# Antibody variants against a Methanobacterium DUF2769 protein

The target was the DUF2769 domain-containing protein from Methanobacterium.

Target sequence: MDKFEEALENVNSMAADERDKAIQNYKDSCICHTCASYTECSKDANEKLFCVTGKSNNCITELKGCECPACPLARSLDVGIVHNAYCLNGSEMEQR

Starting Fv, numbered sequentially along each chain: VH: QVQLVQSGAEVKKPGASVKVSCKASGYTFTDYMMNWMRQAPGQGLEWMGWIYSVSGTTTYADKFQGRVTFTLDTSISTAYMELSRLRSDDTAVYYCARGDHRLGLALDYWGQGTLVTVSS VL: DVVMTQSPLSLPVTLGQPASISCRSSQSLVVSQGHTLLHWYLQKPGQSPQLLIYLASNRASGVPDRFSGSGSGTDFTLKISRVEAEDVGVYYCMQTLGTRPTFGQGTKLEIK

Backbone model:
Amino acid sequence: MDKFEEALENVNSMAADERDKAIQNYKDSCICHTCASYTECSKDANEKLFCVTGKSNNCITELKGCECPACPLARSLDVGIVHNAYCLNGSEMEQR
Amino acid sequence: QVQLVQSGAEVKKPGASVKVSCKASGYTFTDYMMNWMRQAPGQGLEWMGWIYSVSGTTTYADKFQGRVTFTLDTSISTAYMELSRLRSDDTAVYYCARGDHRLGLALDYWGQGTLVTVSS
Amino acid sequence: DVVMTQSPLSLPVTLGQPASISCRSSQSLVVSQGHTLLHWYLQKPGQSPQLLIYLASNRASGVPDRFSGSGSGTDFTLKISRVEAEDVGVYYCMQTLGTRPTFGQGTKLEIK
């Protein structure tokens, strides 16, 4: 089991309240909002953490750049290189 | 003005630990990765690991796994590197450097270096 | 780990002449989005390293335009169009593609 899978298992094993807080903490560490592909629609919908949550819900439809290969959070979890552009292509697990 | 200022030189005996500080100024500390490198006398640069300042998530080079610990005090914009069970071949200059995601995680600002000498 | 191999390891150059430093990686440094995760640093005598080139070809702030980087895939080159005395030092390439960054061995540039 790799570092990303371990992080997911840890979060998924939490009680619902703890899990929601853990996800929000990851979103707070996320740099998706600095990416050229990120939109006002995404911001208004609080879309972040696409590597975990998957494709944008119709707020991001065009790739105008991709920061996933240099995303500190993704790289800290050993992802973002082989799979990337999570906002358009789906989560890390969906792309595996 | 982005600056990384490291703690002063240290002389240690084998088996001891050392903790080097790296105080950042002139930028939002939590927006970047902090990297640690070392350079033995007359040798090249060796990457030791990185820490993402906002999450505290660390990655250590395999060679240092189990001996090195990175920590942060975000209230004073300071990163720490602690290396334990020191050996004479740990004698080196230790550097912190900021990794910028806009630059592909290139290291755009470096500390001045901290010489750690390990001798009996 | 991605192995970075520099050549030459020692480079004596006459002032005002061009210089060229090569770096080869054990695997491609290009990600699917077209970025090339290869960077160059200069360590002048007695100083910390400084960033020269990021993402293979972009000059860092304050770096003179006599420095240029090129290459893609596994083969990369740093060029100095006219070497000046202040260019003396050790040049390192570095990759940030792998799970851990790695440096080349360094190329020592000297004025002869």
């Amino acid at each position: 089991m790799d570092k990303f899978e371990e992080a997911l298992e840890n979060v998924n094993s939490m009680a619902a309240d703890e899990r929601d807080k853990a996800i929000q903490n990851y979103k707070d560490s996320c740099i998706c909002h600095t990416c050229a592909s990120y939109t006002e629609c995404s911001k208004d919908a609080n879309e972040k953490l696409f590597c975990v949550t998957g494709k944008s819900n119709n707020c991001i439809t065009e790739l105008k750049g991709c920061e996933c290969p240099a995303c500190p959070l993704a790289r800290s979890l050993d992802v973002g290189i082989v799979h990337n552009a999570y906002c358009l292509n789906g989560s890390e697990m969906e792309q595996r | 003005q982005v600056q990384l200022v490291q703690s002063g030189a240290e002389v240690k005996k084998p088996g001891a630990s050392v903790k080097v500080s790296c105080k950042a100024s002139g930028y939002t500390f939590t927006d970047y990765m902090m990297n640690w490198m070392r350079q033995a006398p007359g040798q090249g640069l060796e990457w030791m690991g990185w820490i993402y300042s906002v999450s505290g998530t660390t990655t250590y080079a395999d060679k240092f796994q189990g001996r090195v610990t990175f920590t942060l005090d975000t209230s004073i914009s300071t990163a720490y590197m602690e290396l334990s069970r020191l050996r004479s071949d740990d004698t080196a200059v230790y550097y912190c450097a900021r990794g910028d995601h806009r630059l592909g995680l290139a290291l755009d600002y470096w500390g001045q270096g901290t010489l750690v000498t390990v001798s009996s | 780990d991605v192995v970075m191999t520099q050549s030459p390891l020692s480079l004596p150059v006459t002032l005002g002449q061009p210089a060229s430093i090569s770096c080869r990686s054990s695997q491609s440094l290009v990600v699917s989005q077209g970025h090339t995760l290869l960077h160059w640093y200069l360590q002048k005598p007695g100083q910390s390293p400084q960033l020269l080139i990021y993402l293979a070809s972009n000059r860092a702030s304050g770096v003179p335009d006599r420095f240029s980087g090129s290459g893609s895939g596994t083969d990369f080159t740093l060029k100095i169009s006219r070497v000046e005395a202040e260019d003396v030092g050790v040049y390192y390439c570095m990759q940030t593609l792998g799970t851990r960054p790695t440096f080349g061995q360094g190329t020592k540039l000297e004025i002869k």

All structures were predicted, and the binding outcomes were computed from them rather than measured.

## CDR-L3 and the heavy-chain loops

Light Gly98Tyr replaced a glycine whose backbone hydrogen-bonded to target Arg75. Predicted binding was far weaker than for the starting design, which remained the parent. The variant could not be placed reliably, perhaps because this part of CDR-L3 had no room for a ring.

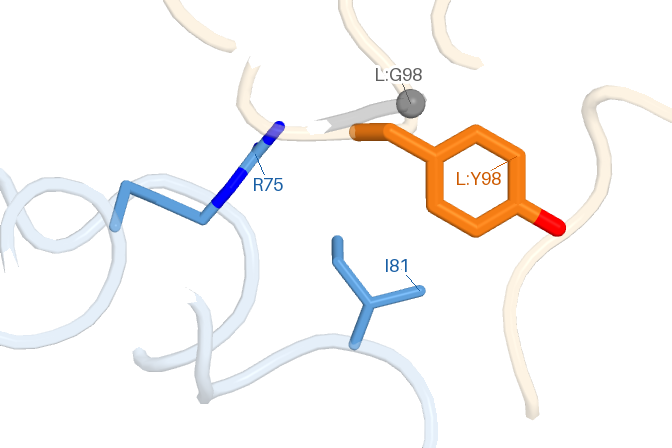
Light Gly98Tyr overlaid on the parent's pose near target Arg75 and Ile81, with the old residue gray, the new one orange and the target blue. Only one of the repeated predictions is pictured each time, with dashes for its possible hydrogen bonds; the discussion ignores those that don't recur across predictions.

Heavy Tyr52Met + Thr59Glu altered CDR-H2. The tyrosine had hydrogen-bonded to the backbone of target Ser29 and lain against Ser29, Pro72 and Leu73, while the threonine had bonded to target Lys3. The pair was predicted to be strongly deleterious. No dependable complex emerged, and the two effects could not be separated.

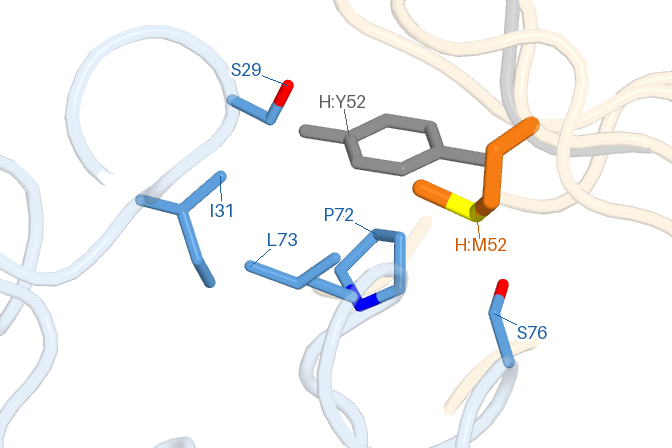
Heavy Tyr52Met overlaid on the parent's pose near target Ser29, Pro72 and Leu73.

Heavy His101Phe changed a CDR-H3 residue nestled against target Ile31, Ala70 and Pro72. The modelled interface deteriorated sharply. The new contacts were uncertain, but the site may have needed histidine's smaller size or polarity.

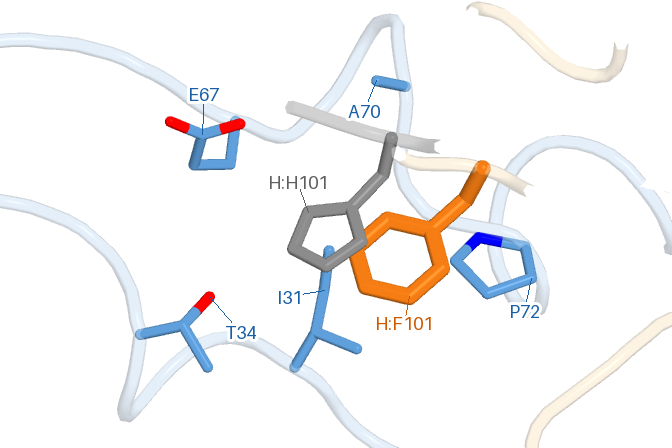
Heavy His101Phe beside target Ile31, Ala70 and Pro72.

Heavy Val54Ser put a small polar residue where valine had touched target Ser29. Predicted binding was much weaker. The variant had no trustworthy pose, leaving the cause unexplained.

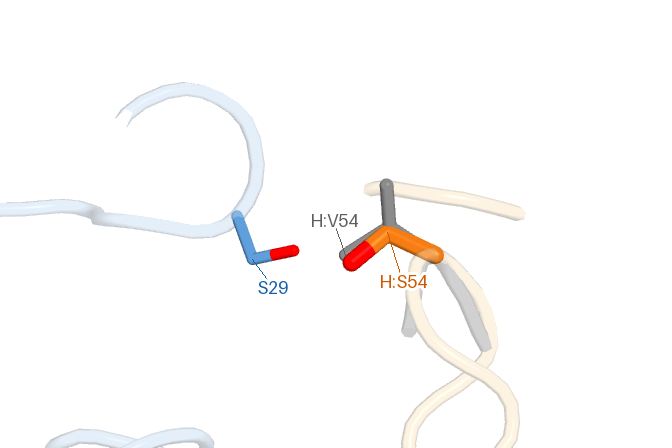
Heavy Val54Ser overlaid on the parent's pose near target Ser29.

Light Leu97Tyr replaced a leucine that contacted target Ile81 and hydrogen-bonded through its backbone to Arg75. The mutation was predicted to weaken binding greatly. The complex was poorly defined, possibly because the ring's hydroxyl was hard to accommodate beside a nonpolar contact.

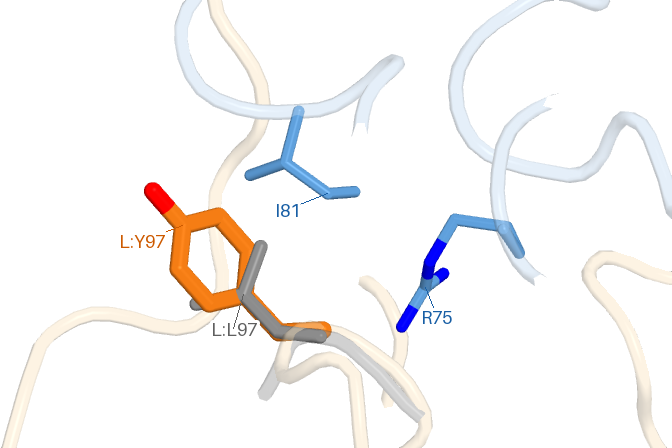
Light Leu97Tyr overlaid on the parent's pose near target Arg75 and Ile81.

## CDR-L1, CDR-H2 and their surroundings

Light Leu37Phe enlarged a CDR-L1 residue that only grazed target Pro69, Arg75 and Ile81. Predicted binding was stronger, and the variant became the parent. The ring rested against target Pro69 and Ala70, probably filling space that leucine had left open, although light Ser32 lost its hydrogen bond to target Asn84.

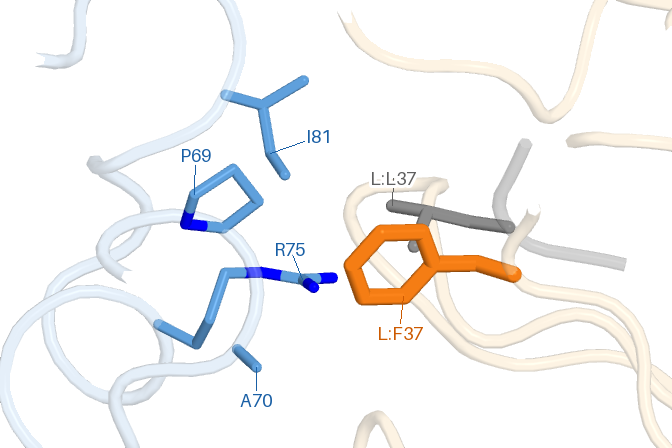
Light Leu37Phe beside target Pro69, Ala70, Arg75 and Ile81.

Heavy Thr57Ile changed a CDR-H2 residue lying against target Ser76. The modelled interface improved, and the mutation was carried forward. Isoleucine kept that contact and also reached target Leu77, suggesting that a longer, nonpolar side chain suited this helical surface.

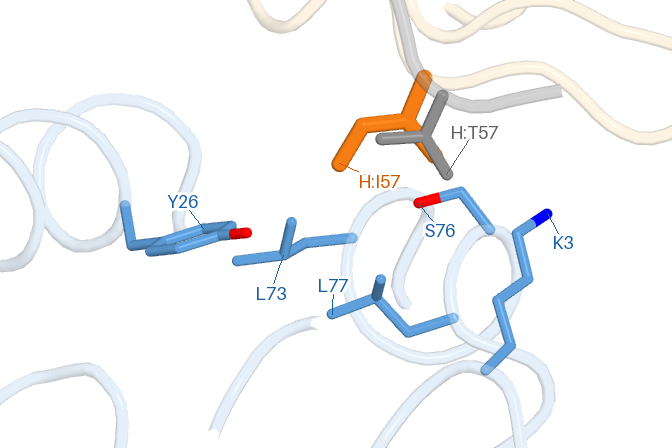
Heavy Thr57Ile beside target Leu73, Ser76 and Leu77.

Heavy Thr58Trp altered the next residue, whose backbone hydrogen-bonded to target Lys3. It was predicted to be strongly deleterious and was dropped. No reliable pose was obtained, and the bulky indole may have disturbed the conformation of CDR-H2.

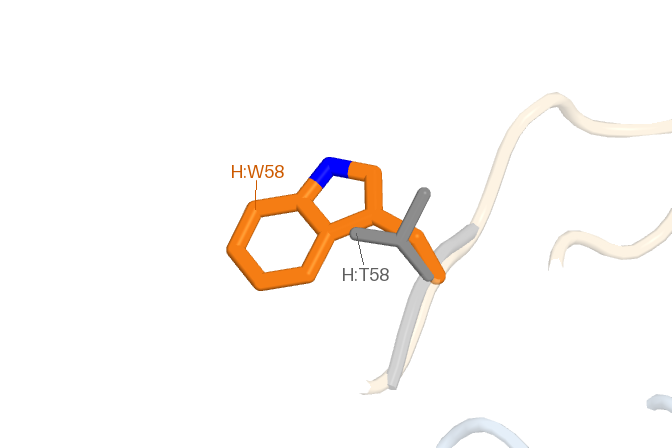
Heavy Thr58Trp overlaid on the parent's pose, with no target residue near enough to be drawn.

Heavy Val54Gly + light His35Lys replaced a valine touching target Ser29 and a histidine that, in this parent, only brushed target Glu67. The pair was predicted to strengthen binding and gave the new parent. Lysine formed a salt bridge with Glu67, while glycine scarcely met Ser29. Light Gln33 gained a hydrogen bond to target Asn84 and lost contact with Leu63. Charge pairing was a plausible cause, but neither mutation was tested alone.

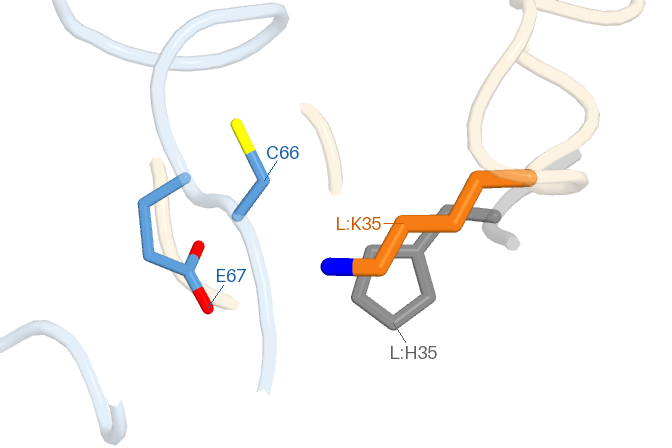
Light His35Lys beside target Cys66 and Glu67.

Heavy Gly54Glu + light Thr96Ser changed the glycine near target Ser29 and a CDR-L3 threonine whose backbone bonded to target Arg75. Predicted binding was weaker, and the parent was retained. Serine preserved the backbone bond, glutamate contacted Ser29, and heavy Met33 reached target Ser76. These contacts did not explain the decline, though repulsion between the glutamate and nearby target Asp28 was possible.

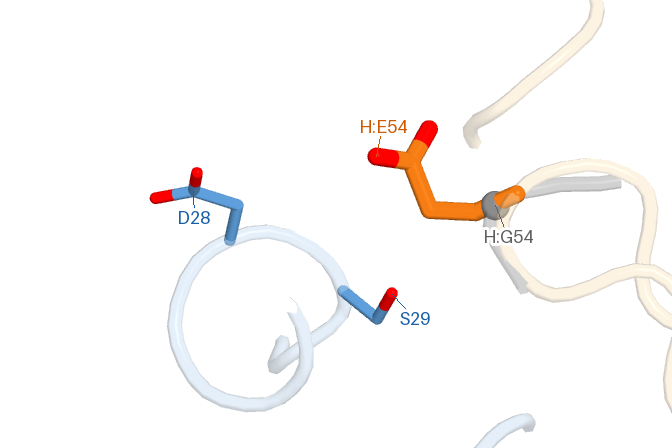
Heavy Gly54Glu beside target Asp28 and Ser29.

Heavy Ile57Leu + light Leu97Met exchanged hydrophobic residues, the first against target Ser76 and Leu77, the second against Ile81 with a backbone bond to Arg75. The pair was predicted to be neutral and was not kept. All these contacts persisted, suggesting that both sites tolerated some variation in nonpolar shape.

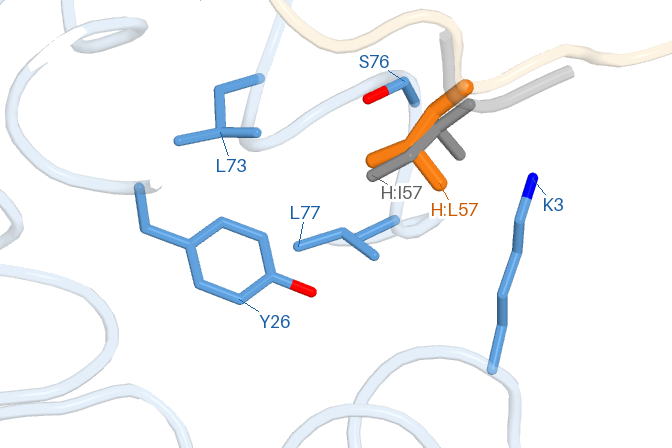
Heavy Ile57Leu beside target Leu73, Ser76 and Leu77.

Light Gln33Arg + Phe37Leu replaced a glutamine that touched target Cys66 and bonded to Asn84, and removed the ring lying against Pro69 and Ala70. Predicted binding was essentially unchanged, so the parent stayed. Arginine contacted target Leu63 instead, leucine made only glancing contacts, and light Leu97 parted from target Ile81. Given the earlier benefit of phenylalanine, arginine may have offset its loss, or the ring may have mattered less in this parent.

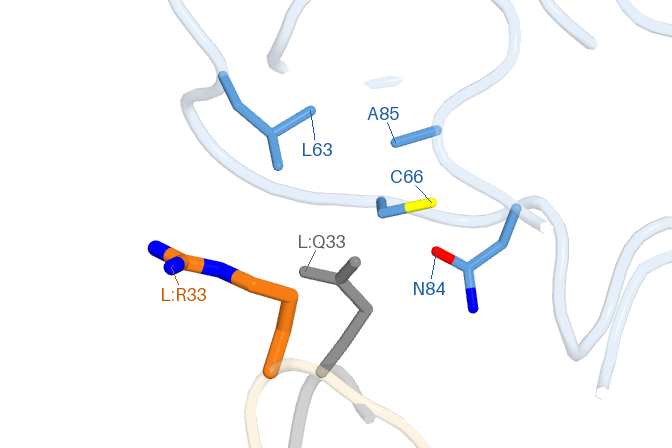
Light Gln33Arg beside target Leu63, Cys66 and Asn84.

## CDR-H3 and the neighbouring loops

Heavy Leu105Val shortened a CDR-H3 side chain that contacted target Ala70 and Arg75. The modelled interface deteriorated markedly. Valine reached only Ala70, and CDR-H2 contacts shifted too. Heavy Tyr52 lost its bond to target Ser29 and traded Leu73 for Ile31, heavy Ser55 engaged Ser29, and heavy Ile57 lost target Leu77. Leucine's reach probably helped to seat the target against the heavy chain.

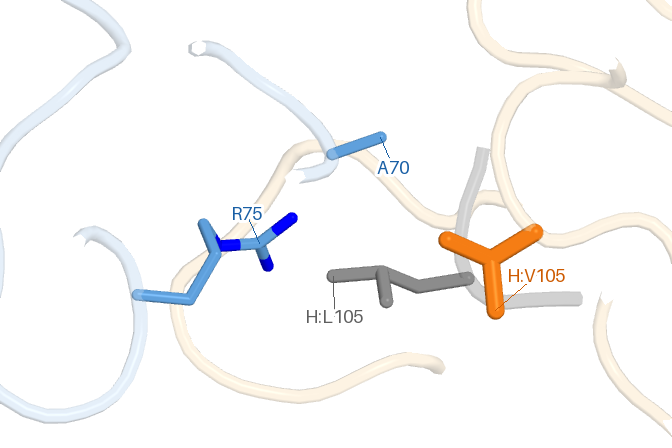
Heavy Leu105Val beside target Ala70 and Arg75.

Light Gln33Asn shortened the amide side chain that touched target Cys66 and bonded to Asn84. It was predicted to be neutral and was not adopted. Asparagine hydrogen-bonded to the Cys66 backbone instead, and light Leu97 lost contact with target Ile81. One polar contact apparently could stand in for another here.

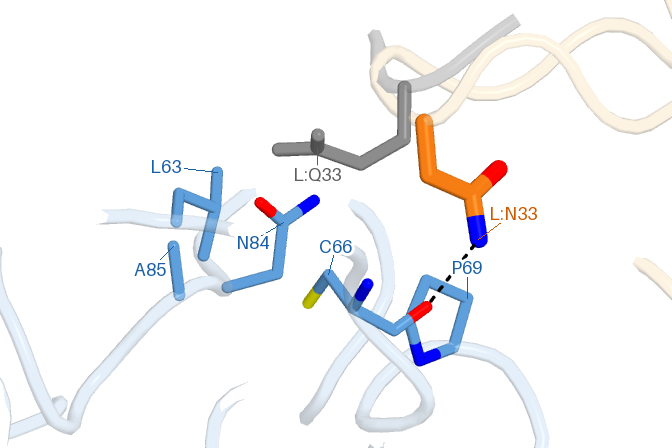
Light Gln33Asn beside target Cys66 and Asn84.

Heavy His101Val + Gly104Phe replaced the histidine against target Ile31, Ala70 and Pro72 and a glycine that skimmed Ala70. Predicted binding was far weaker. Valine touched Ile31, Glu67 and Ala70 but not Pro72, while phenylalanine met Ala70. The CDR-H2 contacts shifted just as with heavy Leu105Val, suggesting that one or both mutations had displaced the target similarly.

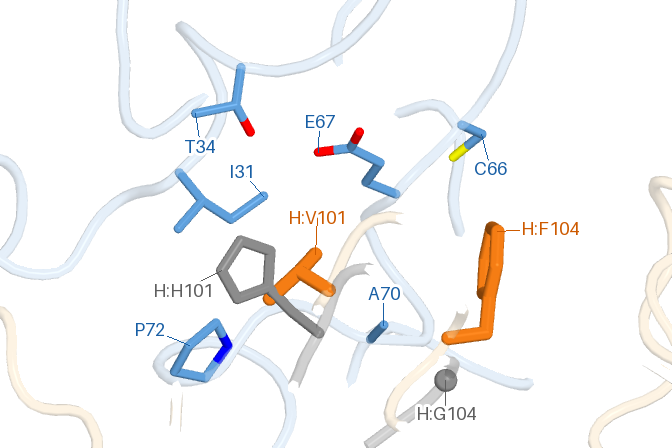
Heavy His101Val + Gly104Phe beside target Ile31, Glu67, Ala70 and Pro72.

Heavy Leu105Pro + light Gly98Ser changed the leucine against target Ala70 and Arg75 and the glycine whose backbone bonded to Arg75. The pair was predicted to weaken binding severely. Serine kept the backbone bond, whereas proline retained only a marginal contact with Ala70. Loss of leucine's packing was the likelier cause, in line with the valine variant, although serine may have contributed.

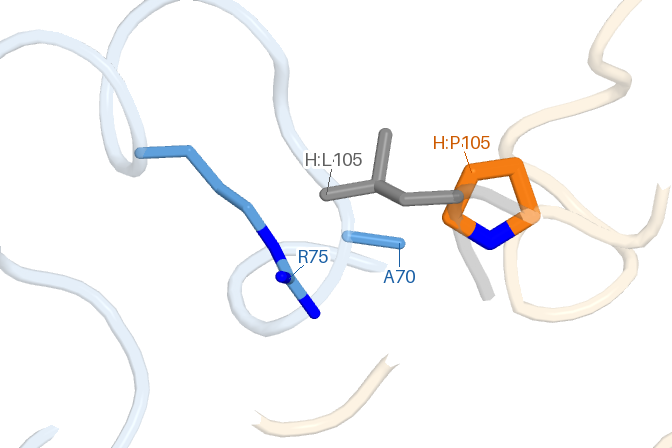
Heavy Leu105Pro beside target Ala70 and Arg75.

Heavy Tyr52Phe removed the hydroxyl from the residue that bonded to the target Ser29 backbone and contacted Ser29, Pro72 and Leu73. Predicted binding was about the same, and the parent was retained. The ring kept its packing, and the backbone of heavy Gly54 now bonded to Ser29. The hydroxyl therefore seemed dispensable, perhaps because this bond replaced it.

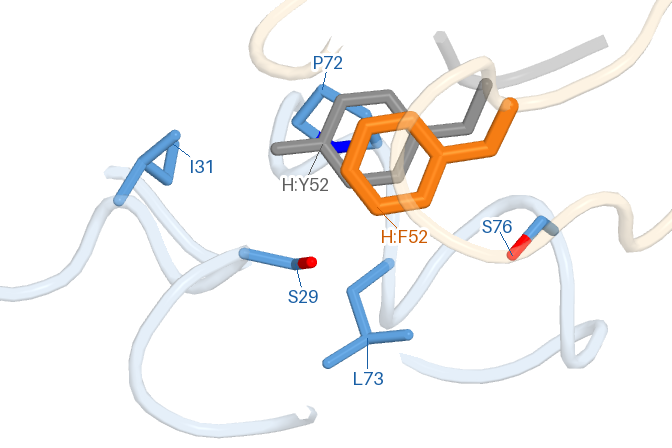
Heavy Tyr52Phe beside target Ser29, Pro72 and Leu73.

Heavy Met33Phe + light Leu97Phe replaced a CDR-H1 methionine touching target Pro72 and the leucine that met Ile81 and bonded to Arg75. The pair was predicted to be neutral and was not carried forward. Heavy Phe33 spanned target Pro72, Arg75 and Ser76, and light Phe97 preserved leucine's contacts. Heavy Gly54 gained a backbone bond to target Ser29, but heavy Trp50 lost contact with Arg75, so gains and losses may have cancelled.

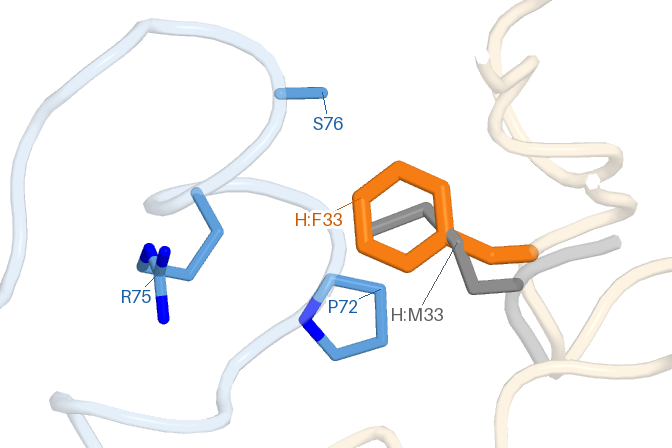
Heavy Met33Phe beside target Pro72, Arg75 and Ser76.

## The interface as a whole

The best design carried heavy Val54Gly + Thr57Ile and light His35Lys + Leu37Phe. Its interface was modelled with confidence, and its predicted binding was far stronger than that of the starting design.

Final Fv: VH: QVQLVQSGAEVKKPGASVKVSCKASGYTFTDYMMNWMRQAPGQGLEWMGWIYSGSGITTYADKFQGRVTFTLDTSISTAYMELSRLRSDDTAVYYCARGDHRLGLALDYWGQGTLVTVSS VL: DVVMTQSPLSLPVTLGQPASISCRSSQSLVVSQGKTFLHWYLQKPGQSPQLLIYLASNRASGVPDRFSGSGSGTDFTLKISRVEAEDVGVYYCMQTLGTRPTFGQGTKLEIK

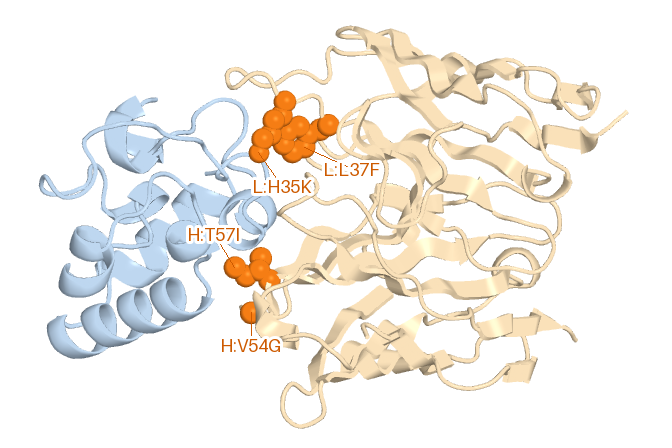
The final complex, with the target pale blue, the antibody pale orange and the side chains that differ from the start as orange spheres.

The predictions favored close packing around target Pro69 to Leu77. In the heavy chain, this meant histidine at 101, leucine at 105, an aromatic ring at 52 and a nonpolar residue such as isoleucine or leucine at 57. In the light chain, they favored phenylalanine at 37 and a CDR-L3 backbone able to hydrogen-bond to target Arg75 through positions 96 to 98. Light Lys35, opposite target Glu67, was favored together with heavy Gly54. Light 33 accepted other polar residues, and light 97 accepted methionine or phenylalanine in paired variants.

The predictions argued against shortening heavy Leu105, replacing heavy His101 with a hydrophobic residue, or placing tryptophan at heavy 58 or tyrosine at light 97 or 98. Serine, and possibly glutamate, was also disfavored at heavy 54. Added bulk appeared most useful where it reached a nearby nonpolar surface while leaving the central contacts in place.